A nanobody against a Helicobacter diphosphokinase

A surface that mixes hydrocarbon with polar groups poses a double problem: a binder must cover the greasy parts while leaving partners for the groups that would otherwise bond to water. This site, on Helicobacter 2-amino-4-hydroxy-6-hydroxymethyldihydropteridine diphosphokinase, spread both kinds of chemistry over helices, strands and loops. All structures and effects here were computed, with each verdict resting on a score for the predicted interface and none on an experiment.

The target sequence was: MRKLVLTRFFPYTTSSPKRLRNCFMLGIGGNLGDCLKRFESLFCKIIKDSRFVVLSTSPIYRNPAFGYVHQEDFWNATMQVSTNCGVVEVFRMIFYWERCFGRGRKREFKNAPRTLDVDLLWFNEMRLERRYLNLPHPQWSKRESVLIPLQYQNIL

The starting nanobody was: EVQLVESGGGLVQPGGSLRLSCAASGRISSNSANGWYRQAPGKGRELVAGIFSRVGLSGYADSVKGRFTISRDNAKNTLYLQMNSLRPEDTAVYYCAFNQLRGGSGPFGIENYWGQGTLVTVSS

Residues are numbered sequentially along each chain, without an antibody numbering scheme. Initially, the binder's CDR1 met target Q151 and Y152, its CDR2 lay against the target's N-terminal segment and the helix bearing E144 and I148, and its CDR3 stretched from target L150 to W122. A script chose the mutations, all in the binder, and each trial was compared with the template, the best design up to that point.

The first trial, A33W+F52R, came out far behind in the prediction. In CDR1, A33 had nestled against target Q151 and Y152, its backbone hydrogen-bonded to Q151, while F52 in CDR2 had covered target I148. The variant could not be placed reliably. Crowding by tryptophan or a charge beside isoleucine could each have been responsible.

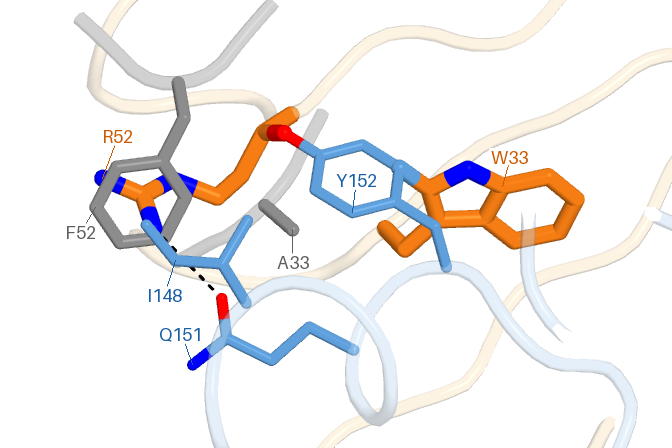
A33W+F52R near target I148, Q151 and Y152, with old side chains in gray, new ones in orange and target residues in blue. Only one of the repeated predictions is pictured each time, with dashes for its possible hydrogen bonds; some don't hold up in repeat predictions, and the text doesn't count them.

V55S, in CDR2, was greatly inferior by the score. Valine had rested against target R2, and with serine the model found no dependable arrangement. An arginine has a hydrocarbon stem beneath its charge, which a small hydroxyl side chain may have covered poorly.

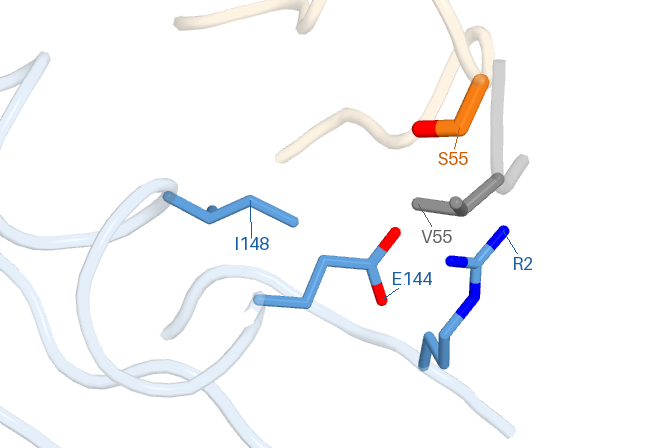
V55S with target R2, E144 and I148.

A33E was predicted to destabilize the complex severely. It replaced the methyl group beside target Q151 and Y152 with a longer, charged side chain, and the binding mode became uncertain. The position probably offered too little room or water for a carboxylate.

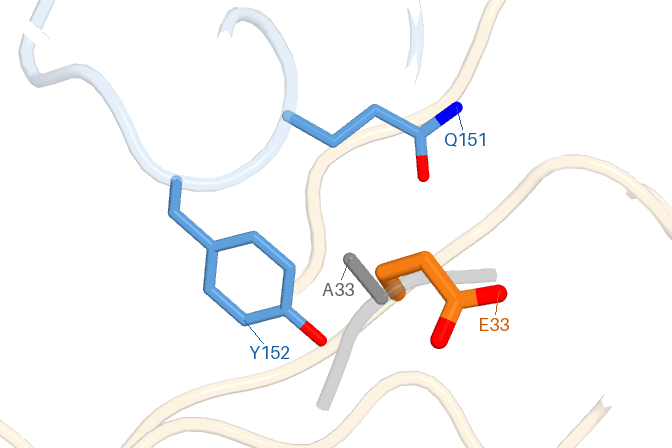
A33E with target Q151 and Y152.

For G59I, in CDR2, the predicted effect was negative. Glycine had only grazed target L4 and L6. Isoleucine might seem a natural partner for two leucines, but no trustworthy complex emerged, perhaps because a branched side chain did not fit.

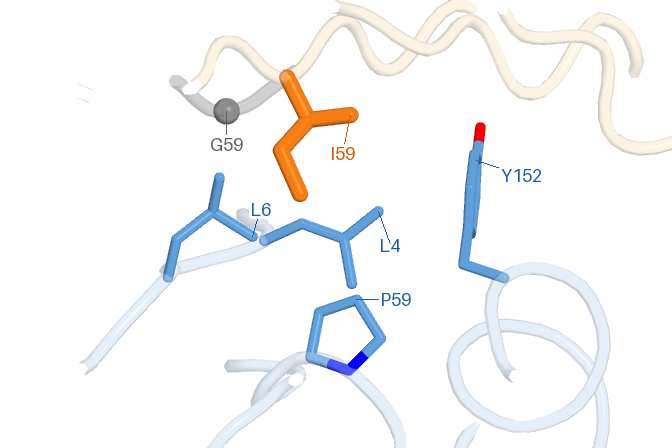
G59I with target L4, L6, P59 and Y152.

A33V+P107G underperformed badly in silico, leaving the docking unresolved. Valine added bulk where alanine had met target Q151 and Y152, while glycine removed a CDR3 ring that had lain against target W122 and P136. Crowding and a looser loop were both plausible causes.

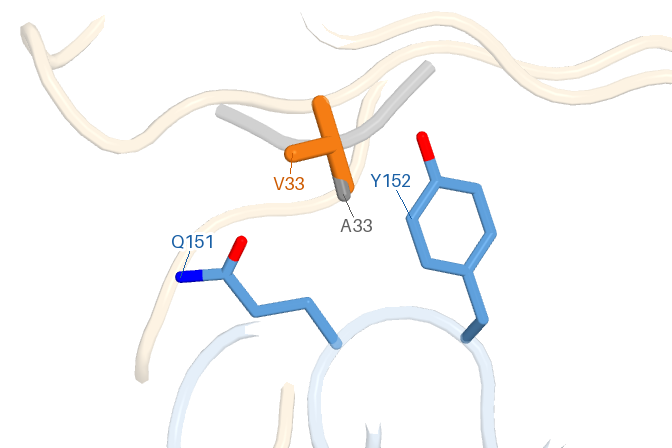
The A33V mutation with target Q151 and Y152.

I51N+P107N fell far behind in the prediction. I51, in CDR2, had bonded to target Y152 through its backbone, and P107 had supplied nonpolar contact with target W122 and P136. No reliable geometry was obtained with the two polar replacements, and their effects could not be separated.

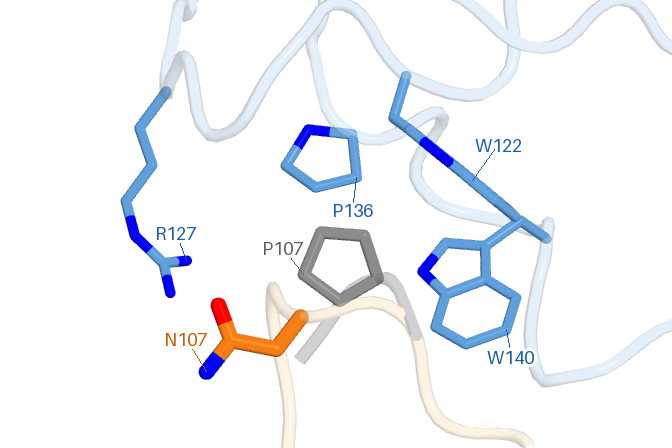
The P107N mutation with target W122, R127, P136 and W140.

L57I, in CDR2, was superior by the score and became the template. Leucine had touched target R2, K3, L4 and Y61. Isoleucine kept all but L4, and the neighboring binder residue S58 lost its backbone-to-backbone hydrogen bond with L4. These losses did not explain the gain.

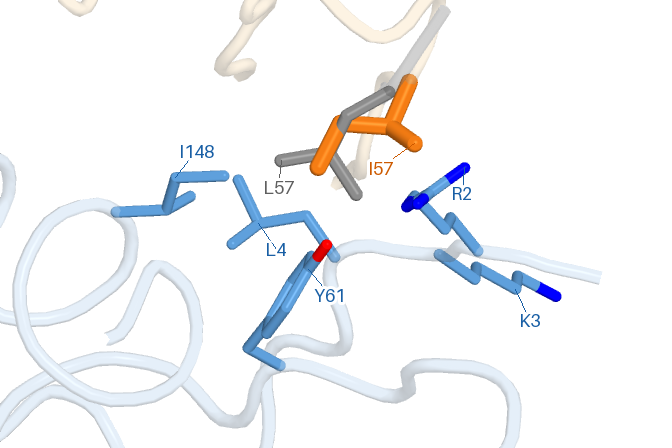
L57I with target R2, K3, L4, Y61 and I148.

F52L had a strongly negative predicted effect. The phenyl ring had lain against target I148, and with leucine the nanobody could not be positioned with confidence. Since both residues are hydrophobic, the ring's size or flat shape probably mattered.

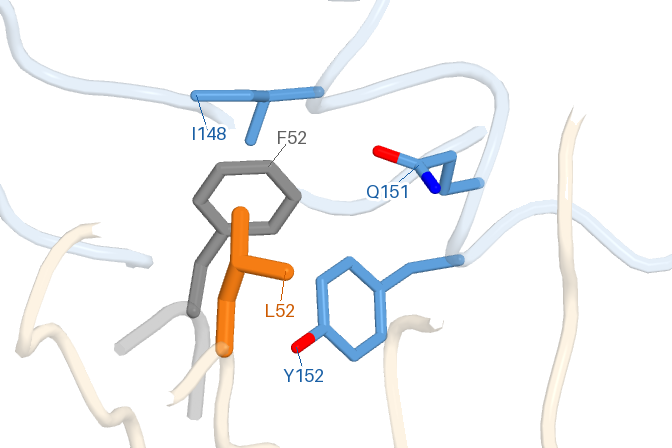
F52L with target I148, Q151 and Y152.

F52L+I57M also underperformed in silico, though less severely. Here L52 did contact target I148. Methionine kept isoleucine's contacts and added target L4, I148 and Y152, and the bond from binder S58 to L4 returned. In CDR3, L101 gained target Q151 while P107 lost target W140. The flexible methionine may have partly filled space left by the ring, but the extra contacts did not bring the design level with the template.

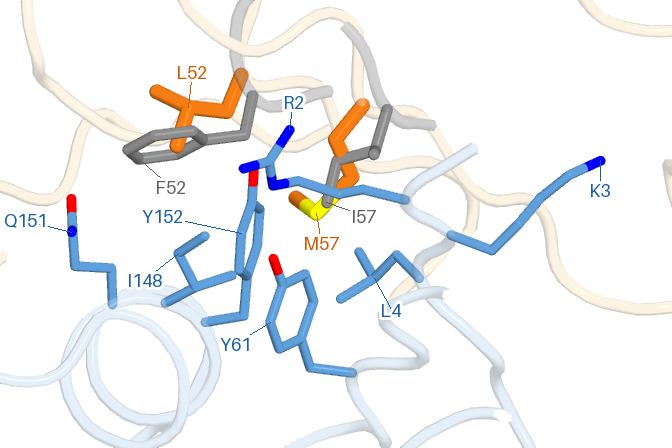
F52L+I57M with target R2, K3, L4, Y61, I148, Q151 and Y152.

G106P, in CDR3, was predicted to stabilize the complex and was carried forward. Glycine had scarcely reached target W140, whereas proline lay against W122, P136 and W140. Binder S105 gained a hydrogen bond to target R127, although P107 gave up W140. Proline's ring suits aromatic faces and restricts the backbone, so better packing and a stiffer loop may both have contributed.

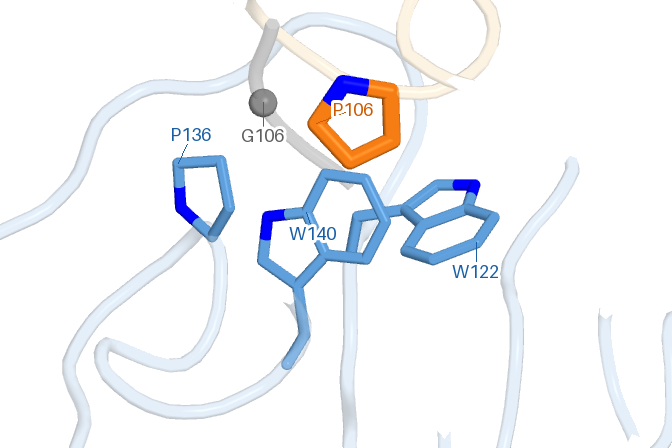
G106P with target W122, P136 and W140, the old binder overlaid on the new pose.

S58P was inferior by the score. In this template serine made only glancing contact with target K3 and L4. Proline retained just the slight touch on L4, and binder V55 lost target R2, which suggested that the constrained backbone had shifted CDR2.

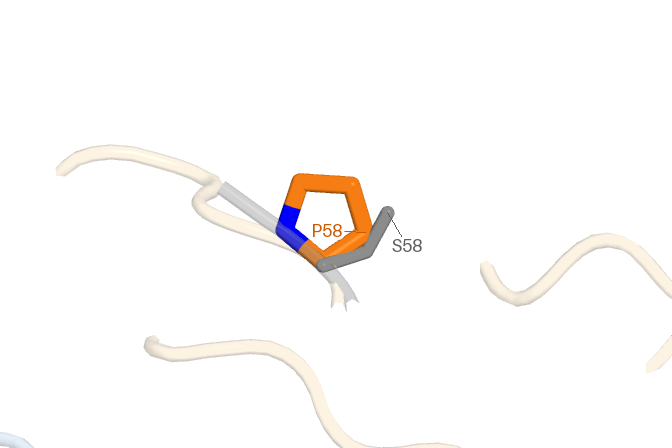
S58P, with no target residue close enough to be drawn.

S58A came out far behind in the prediction. Alanine brushed target K3 and L4 just as serine had, so the contacts offered no explanation. The hydroxyl, missing from both replacements, may have supported the binder's own loop.

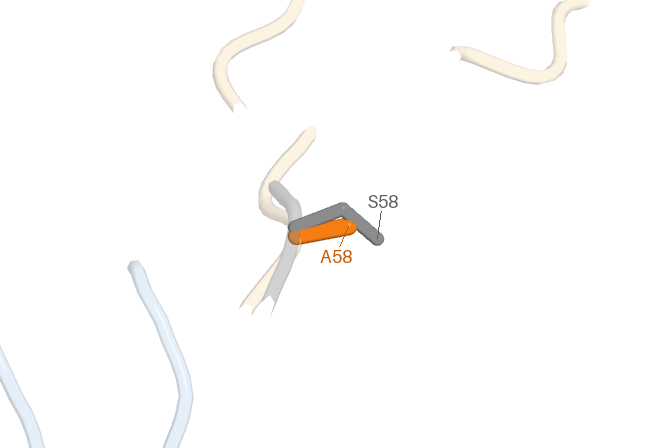
S58A, with no target residue close enough to be drawn.

I51V left the score essentially unchanged, and the template stayed as it was. The hydrogen bond to target Y152 survived, as was reasonable for a main-chain interaction when one branched hydrophobic residue replaced another.

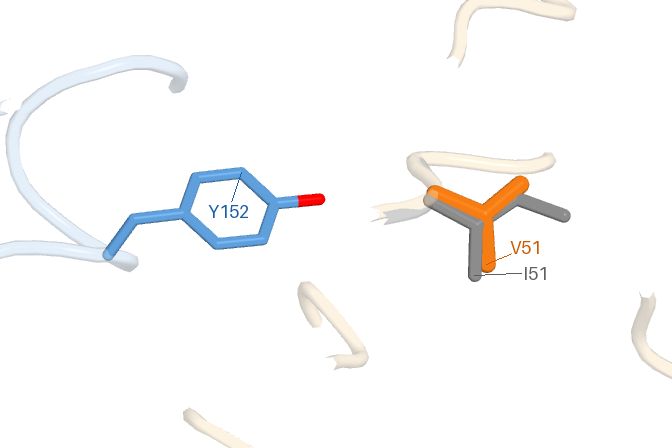
I51V with target Y152.

G50R, in CDR2, was predicted to destabilize the complex greatly. Glycine had sat at the edge of contact with target L4 and Y152, and arginine yielded no credible placement. A long, charged side chain probably could not be accommodated there.

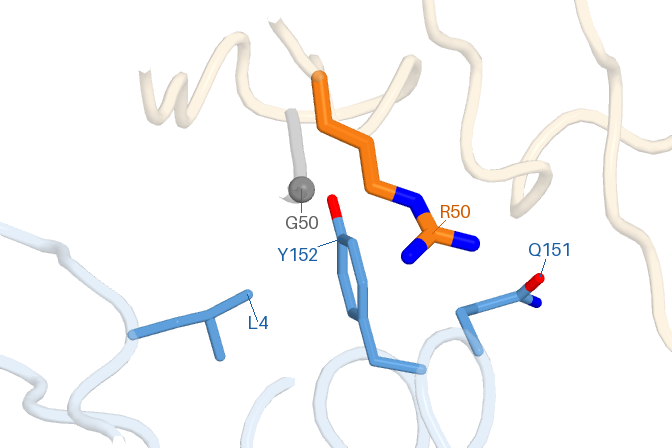
G50R with target L4, Q151 and Y152.

I57L+S105V outperformed the template in silico and replaced it. Isoleucine had by then been touching only target R2 and Y61; leucine recovered K3 and L4, along with the backbone bond from binder S58. In CDR3, valine gave up serine's hydrogen bond to target R127 and only skimmed R127 and P136, while framework L47 lost target P11. The restored strand contacts might have helped, but isoleucine had won the earlier comparison at position 57, so neither mutation could be credited alone.

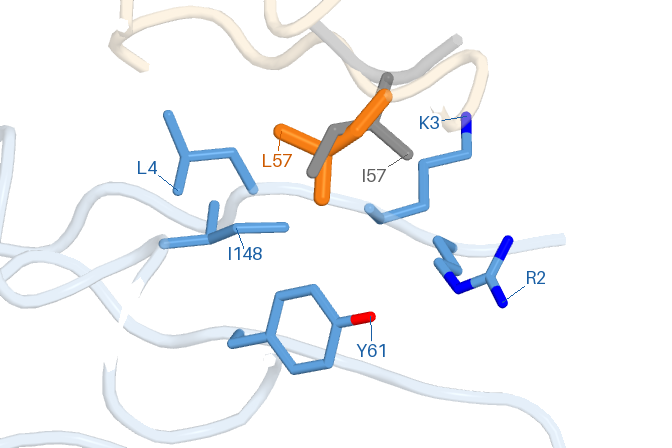
The I57L mutation with target R2, K3, L4, Y61 and I148.

The predicted effect of G50N+G104D was strongly negative, and the binding mode was left in doubt. The glycines had made marginal contacts, G50 with target L4 and Y152, and G104 in CDR3 with target W140. The result was consistent with limited room at position 50, but aspartate could equally have disturbed CDR3.

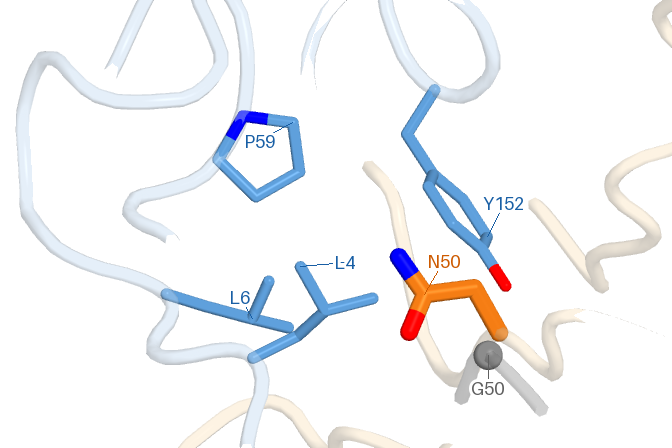
The G50N mutation with target L4, L6, P59 and Y152.

N34M, in CDR1, came out behind in the prediction. The backbone hydrogen bond to target Y152 disappeared, leaving methionine in only faint contact with it. Asparagine may have helped hold the main chain in position for that bond.

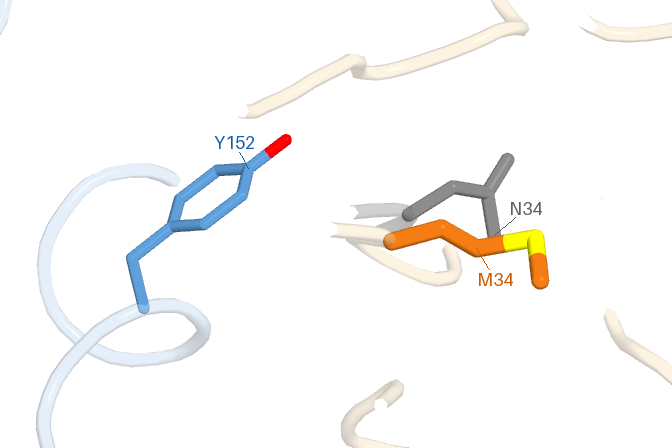
N34M with target Y152.

The best design overall came from the I57L+S105V trial. With position 57 back at leucine, it differed from the start only by S105V+G106P. It was far superior to the start by the score, although its predicted interface was only moderately confident.

Its sequence was: EVQLVESGGGLVQPGGSLRLSCAASGRISSNSANGWYRQAPGKGRELVAGIFSRVGLSGYADSVKGRFTISRDNAKNTLYLQMNSLRPEDTAVYYCAFNQLRGGVPPFGIENYWGQGTLVTVSS

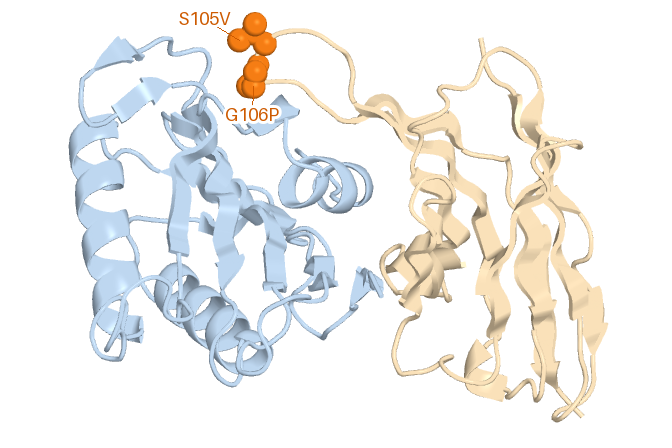
The final complex, with the target in pale blue, the binder in pale orange and side chains that differ from the start as orange spheres.

The predictions favored a close fit around target Q151 and Y152, with a small alanine at binder position 33, asparagine at 34, and isoleucine or valine at 51, the last two positions bonding to Y152 through their backbones. In CDR2 they favored aromatic F52 over target I148, nonpolar V55 against target R2, serine at 58, and leucine or isoleucine at 57, depending on context. In CDR3 they favored proline at 106 against target W122, P136 and W140, with valine at 105 supported only as part of a pair.

The final model also used the salt bridge from binder R54 to target E144, the hydrogen bond from binder N99 to the target Q151 backbone, and hydrophobic contacts from binder L47, L101, F108 and I110, none of which was tested by mutation. The predictions argued against bulk or charge at binder positions 33 and 50, a large side chain at 59, and loss of the ring at 52 or the hydroxyl at 58. Replacing P107 also fared poorly, though it was never tried alone.